Student: The target is an anti-sigma factor antagonist from Pseudonocardia: MIPLPGSTPAQPSRDDGEPAGQHAALPGGLKLSFSSPRSDLTVLSVSGEIDTLTAPHLGAALDDLLERADRQIAIDLEGVTFLASSGLGALIHTARQAARDDRRLFVVATSRAVLRPLEVTGSAQLFTVVGDRAGIPGP

The starting binder is a 93-residue minibinder: MKIEIFEELKKLFLEFIEKFMKKFKKDEYAQLKLNFAKKLAEAYKTEEGIKELLRYGYDFLSDFHDDINDEKLKEFKKKFEYLLNRAEKLIKQ

Where do they meet?

Tutor: The binder's second helix lies against a helical patch of the target that includes Ser85, Leu88, Gly89, Ile92, Pro117, Val120 and Thr121. Its third helix meets target loop residues Glu49, Asp51, Thr52 and Phe82. All structures here are models, and all binding outcomes are predictions drawn from them. Each round tests binder substitutions on the parent, the best design so far.

Student: What does Phe36Thr/Asp63Tyr do?

Tutor: Predicted binding is greatly reduced. The parent's Phe36 rests against target Ser85, Leu88, Gly89, Ile92 and Thr121, and its Asp63 against target Thr52. Small, polar threonine may leave the first patch underfilled, but the variant has no reliable placement to inspect.

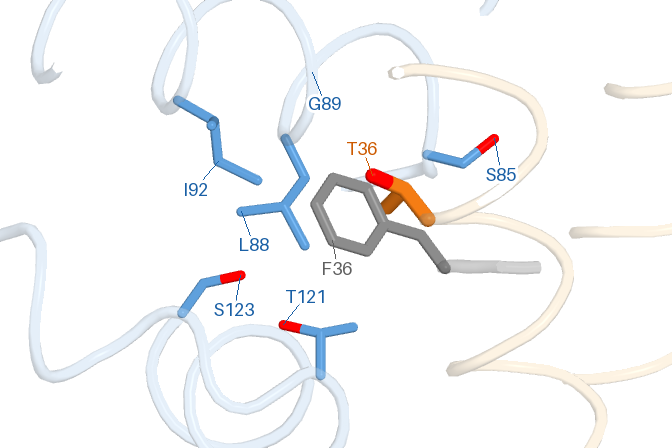
Phe36Thr near target Leu88, Ile92 and Thr121, with the old side chain gray, the new orange and target residues blue. Throughout, dashed lines are the polar contacts of just the one model drawn; a bond that most other predictions lack is treated as absent in the text.

Student: And Leu40Phe/Asp59Asn?

Tutor: The pair is predicted to be severely damaging, leaving the binding geometry uncertain. Binder Leu40 normally touches target Ser85, Pro117 and Thr121, while binder Asp59 hydrogen-bonds to target Thr52. Either change could be responsible.

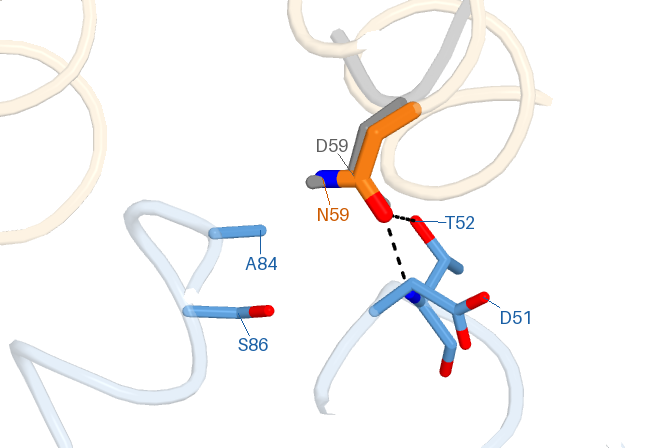
Asp59Asn near target Asp51 and Thr52.

Student: What about Phe36Tyr/Asp59Lys?

Tutor: This is predicted to be strongly deleterious, with no dependable pose. Lysine could complement target Asp51, but may forfeit aspartate's hydrogen bonding to target Thr52. Tyrosine, meanwhile, brings a hydroxyl to a largely nonpolar patch.

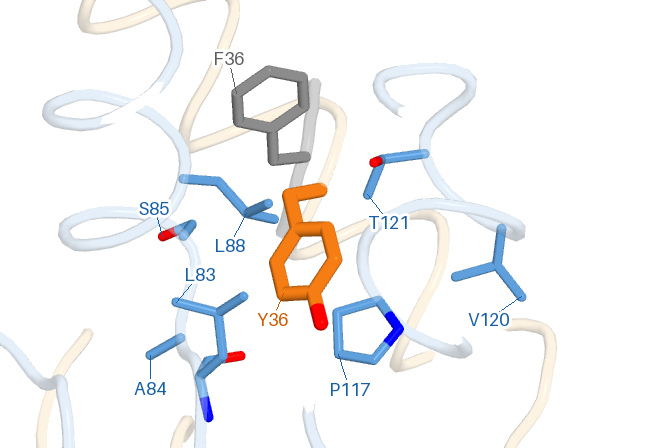
Phe36Tyr, overlaid on the parent's pose, near target Leu88, Pro117 and Val120.

Student: How does Lys33Asn/Glu52Ala fare?

Tutor: Predicted binding is sharply reduced, and the models settle on no convincing complex. Binder Lys33 lies against target Ser86, whereas binder Glu52 has no stable partner. That points tentatively to the lysine.

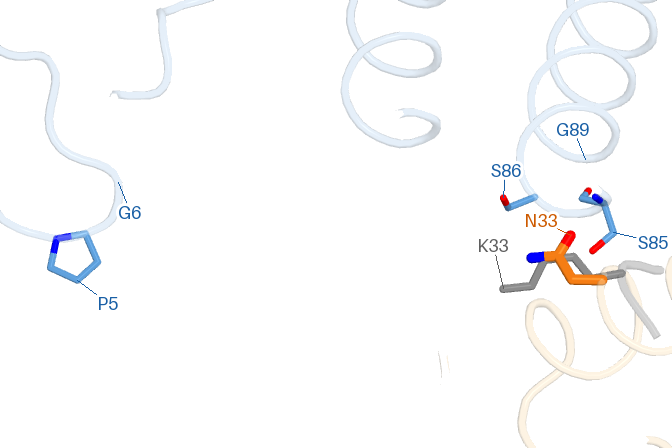
Lys33Asn near target Ser85, Ser86 and Gly89.

Student: And Tyr29Thr/Arg55Met?

Tutor: These are predicted to be highly damaging. Binder Thr29 loses tyrosine's contact with target Gly89. Binder Met55 still touches target Phe82 but, being uncharged, gives up arginine's salt bridge to target Glu49. The binder shifts, and its Leu32 and Ser62 lose contact too.

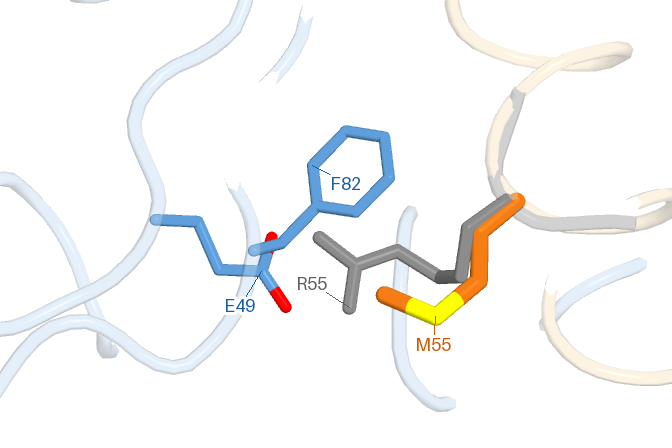
Arg55Met near target Glu49 and Phe82, with the parent overlaid on the new pose.

Student: What happens with Leu40Asn/Glu52Ile?

Tutor: Predicted binding is much reduced. Binder Asn40 keeps target Pro117 but loses Ser85 and Thr121, and binder Ile52 only grazes target Phe82. A salt bridge appears between binder Glu28 and target Arg96, yet seemingly cannot offset the poorer nonpolar packing.

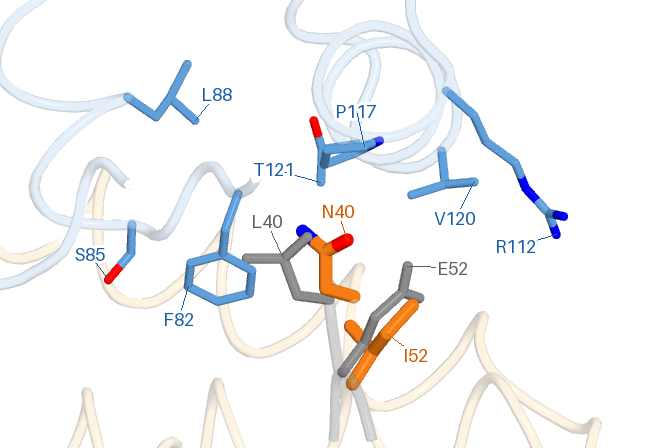
Leu40Asn/Glu52Ile near target Phe82, Ser85, Pro117 and Thr121.

Student: And Tyr29Trp/Asp59Asn?

Tutor: The combination is predicted to be very deleterious. Binder Trp29 contacts target Ser86 instead of Gly89. Binder Asn59 removes the like-charge pairing with target Asp51 and keeps some hydrogen bonding to target Thr52, but loses its own backbone bond there and its packing against both. Relieving repulsion is apparently not enough.

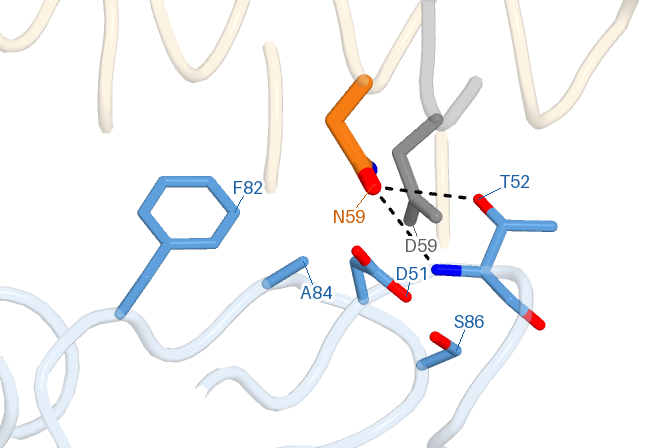
Asp59Asn near target Asp51, Thr52 and Ala84.

Student: What of Lys39Asn/Ala43Gly?

Tutor: Predicted binding is heavily reduced, with no trustworthy arrangement. In the parent, Lys39 touches target Thr121 and Ala43 touches target Val120. Shortening both may strip away that packing, and glycine also tends to destabilize helices.

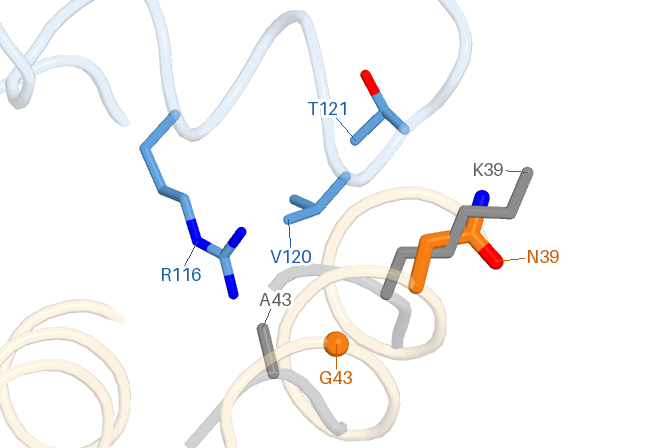
Lys39Asn/Ala43Gly near target Arg116, Val120 and Thr121.

Student: How about Leu32Asn/Ala37Ser?

Tutor: A strongly damaging effect is predicted. Binder Ser37 gains a hydrogen bond to target Ser85, which alanine only brushed, but binder Asn32 loses leucine's contact with target Ile92. The pose moves, loosening contacts with target Gly89 and Thr52. An amide probably suits isoleucine's hydrocarbon surface poorly.

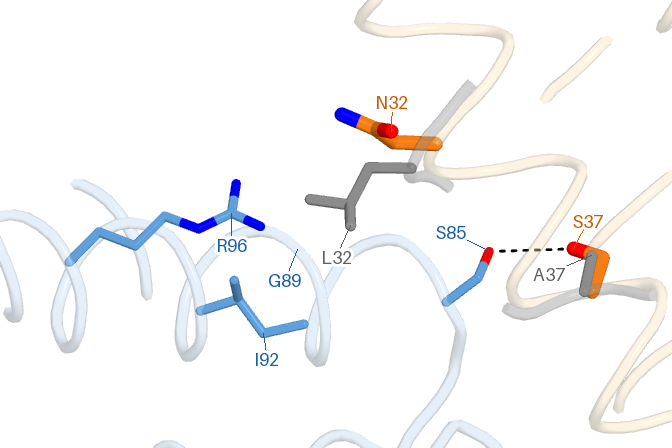
Leu32Asn/Ala37Ser near target Ser85 and Ile92.

Student: And Phe36Leu/Ile50Leu?

Tutor: Predicted binding is improved, and this becomes the parent. Binder Leu36 gives up target Gly89 but retains Ser85, Leu88, Ile92 and Thr121, while binder Leu40 now reaches target Leu88. A smaller hydrophobic group may let the helix seat better. Binder position 50 has no lasting target contact either way, though its contribution cannot be excluded.

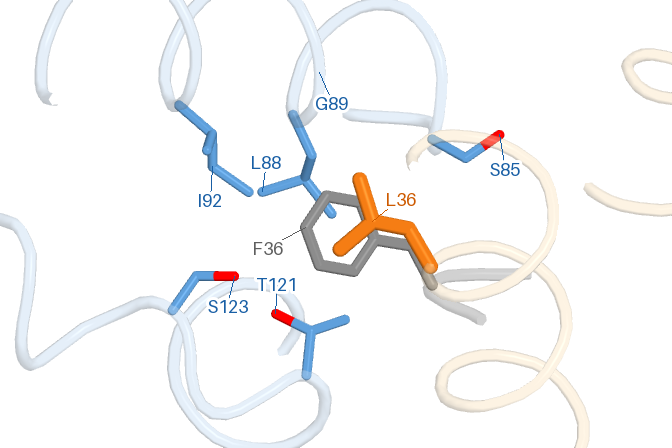
Phe36Leu near target Ser85, Leu88, Ile92 and Thr121.

Student: What does Leu36Ile/Tyr44Leu do?

Tutor: It is predicted to be neutral, so the parent stays. Binder Ile36 holds target Ser85, Leu88 and Ile92 but loses Thr121, and binder Leu44 skims target Arg116 as tyrosine did. Some neighboring packing is lost, while binder Leu32 gains target Gly89. Either aliphatic shape seems workable at 36.

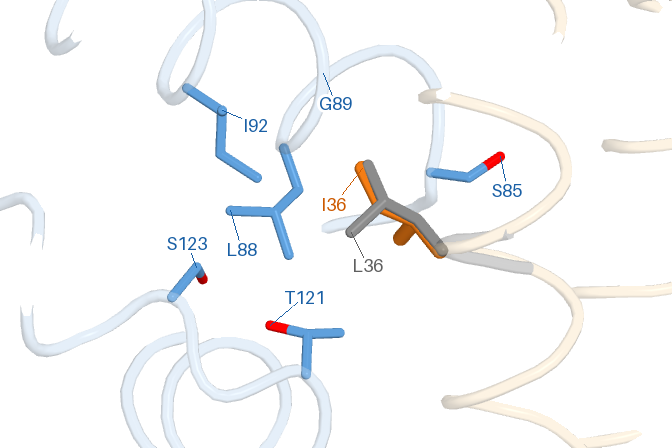
Leu36Ile near target Leu88, Ile92 and Thr121.

Student: And Ala43Ser/Tyr44Phe?

Tutor: These are predicted to be beneficial, and both are carried forward. Binder Ser43 keeps alanine's contact with target Val120 and backbone hydrogen bond to target Arg116, adding a side-chain bond to that arginine. Binder Phe44 settles against Arg116 too, and binder Tyr56 gains a hydrogen bond to target Leu83's backbone. Arginine suits both a hydroxyl and an aromatic face, so either substitution could help.

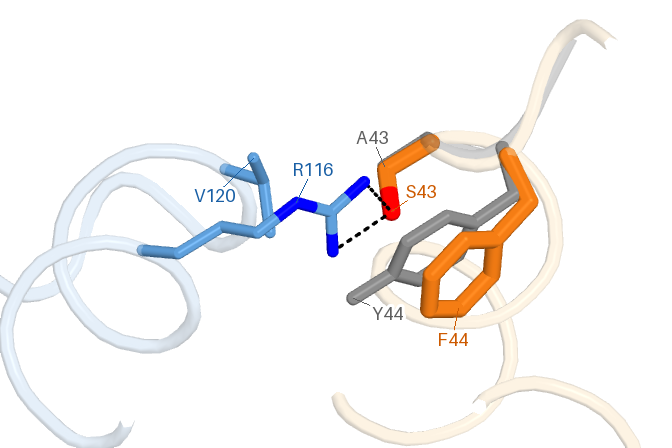
Ala43Ser/Tyr44Phe near target Arg116 and Val120.

Student: What about Asp27Asn/Lys33Leu?

Tutor: Predicted binding is drastically reduced, and no clear pose emerges. Binder Asp27 has no consistent partner, while binder Lys33 contacts target Ser86. As asparagine also fared badly at 33, lysine's length or charge may matter.

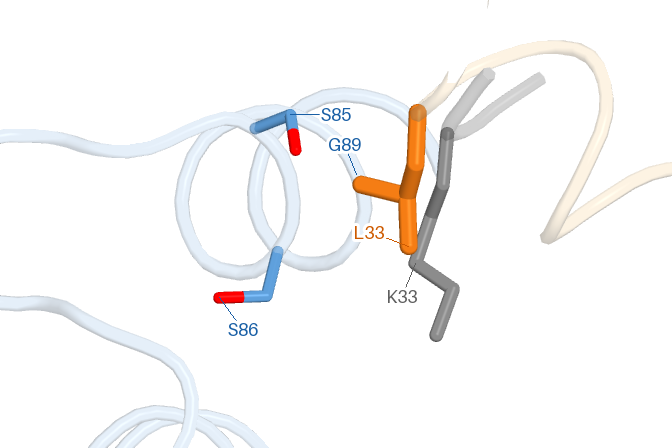
Lys33Leu, overlaid on the parent's pose, near target Ser85, Ser86 and Gly89.

Student: And Leu40Phe/Glu88Ala?

Tutor: This is predicted to be deleterious. Binder Phe40 keeps leucine's partners and adds target Ala84, Leu88 and Val120, but binder Asp59 loses target Ala84. Binder position 88 stays off the interface. The ring may crowd the site despite touching more of it.

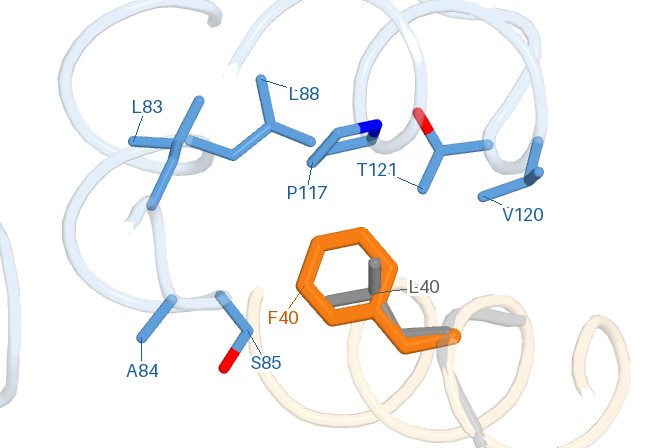
Leu40Phe near target Ala84, Leu88, Pro117 and Val120.

Student: How does Asp27Asn/Asp63Thr fare?

Tutor: It is predicted to be tolerated, without displacing the parent. Binder Thr63 adds a hydrogen bond to its target Thr52 contact and touches target Gly6, while binder Asn27 reaches target Pro5. These contacts near the target's N-terminus bring no evident gain. Tolerance of Asn27 here further implicates Lys33Leu in the earlier loss.

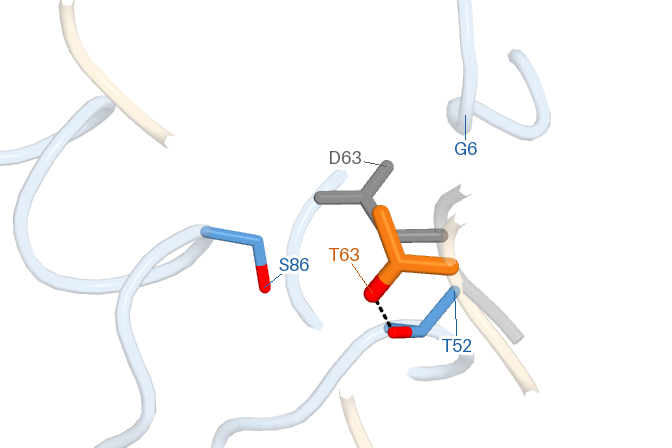
Asp63Thr near target Gly6 and Thr52.

Student: And Glu88Leu/Lys92Thr?

Tutor: Predicted binding is essentially unchanged, and the parent stands. Both positions lie on the binder's fourth helix, without persistent target contacts before or after. Binder Asp59 loses target Ala84 at no apparent cost.

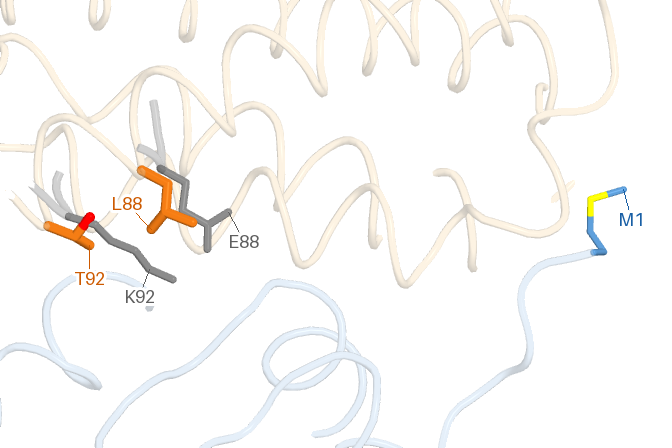
Glu88Leu/Lys92Thr with target Met1.

Student: What of Ala37Asn/Asp63Asn?

Tutor: The predicted effect is neutral, so neither is kept. Binder Asn37 hydrogen-bonds to target Ser85, and binder Asn63 still touches target Thr52. Binder Arg55 gains a salt bridge to target Asp51, while binder Leu40 loses target Ser85. The gains and loss may cancel.

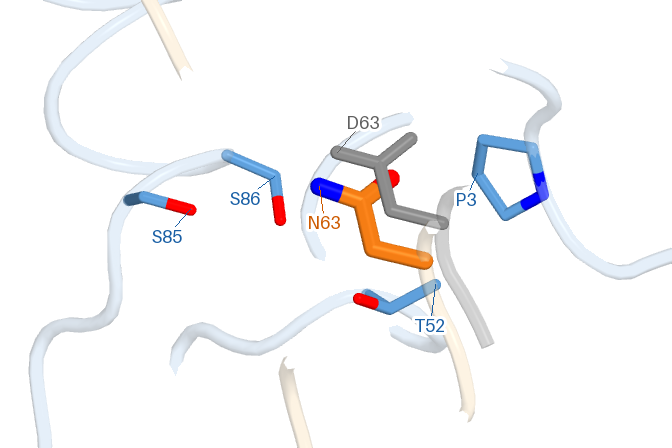
Asp63Asn near target Thr52, Ser85 and Ser86.

Student: And Leu40Gln/Glu88Leu?

Tutor: Predicted binding is greatly reduced. Binder Gln40 trades leucine's packing for hydrogen bonds to the backbone of target Leu83 and Ser85, and binder Ser62 loses target Thr52. Binder Leu88 remains off the interface and was tolerated earlier, making glutamine the likely cause. Hydrogen bonds seem a poor replacement for nonpolar contact here.

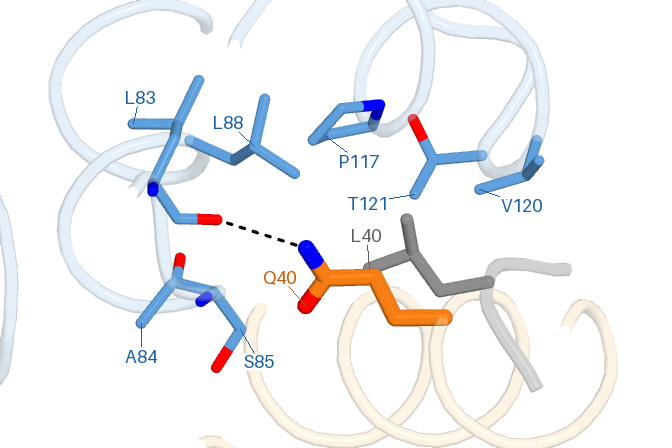
Leu40Gln near target Leu83, Ser85 and Pro117.

Student: What does Tyr29Phe/Leu36Thr do?

Tutor: The pair is predicted to be damaging. Binder Phe29 still touches target Gly89 but lacks the hydroxyl for the parent's hydrogen bond to target Ala90's backbone. Binder Thr36 keeps target Leu88 and Thr121 but loses Ser85 and Ile92. Both losses plausibly contribute.

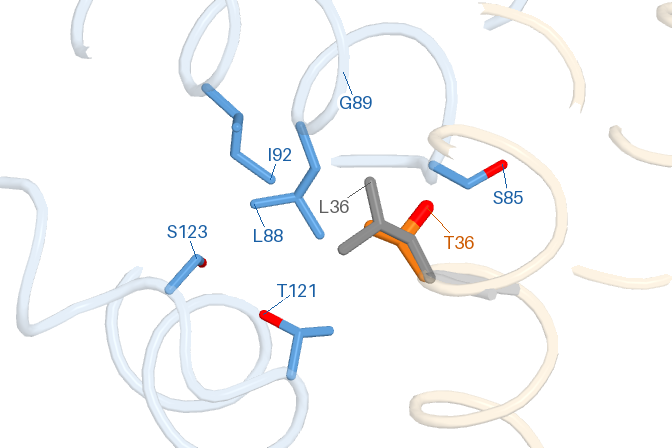
Leu36Thr near target Ser85, Leu88, Ile92 and Thr121.

Student: Which design is best overall?

Tutor: The one carrying Phe36Leu/Ala43Ser/Tyr44Phe/Ile50Leu. Its predicted binding is greatly improved over the start, and its interface is modeled with confidence. Its sequence is: MKIEIFEELKKLFLEFIEKFMKKFKKDEYAQLKLNLAKKLAESFKTEEGLKELLRYGYDFLSDFHDDINDEKLKEFKKKFEYLLNRAEKLIKQ

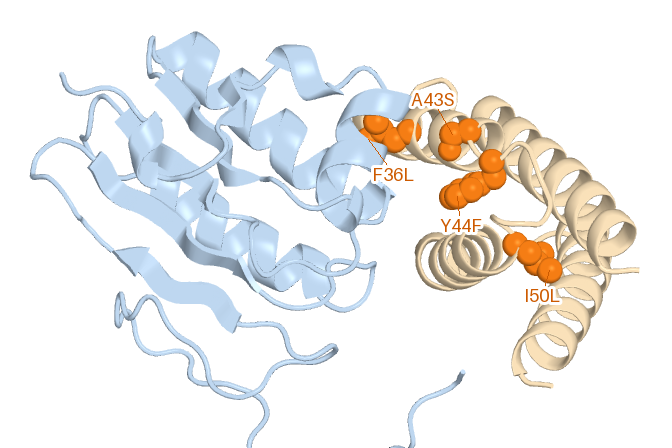
The final complex, with the target pale blue, the binder pale orange and side chains that differ from the start as orange spheres.

Student: So what does this target want from a binder?

Tutor: Substitutions came in pairs, so individual preferences are inferences. The predictions favor medium-sized aliphatic side chains along the second helix: Leu32 against target Ile92, leucine or isoleucine at 36 against target Leu88, and Leu40 against target Pro117 and Thr121. Beside these, they favor Ser43 and Phe44 together at target Arg116, and retaining Tyr29, Lys33 and Lys39.

On the third helix, they favor Arg55 paired with target Glu49, Tyr56 against target Phe82, and Asp59 bonded to target Thr52 despite the nearby negative charge. Binder position 63 accepts small polar residues.

They disfavor polar side chains at binder positions 32, 36 and 40, an aromatic ring at 40, and extra contacts bought at the expense of well-fitted nonpolar packing.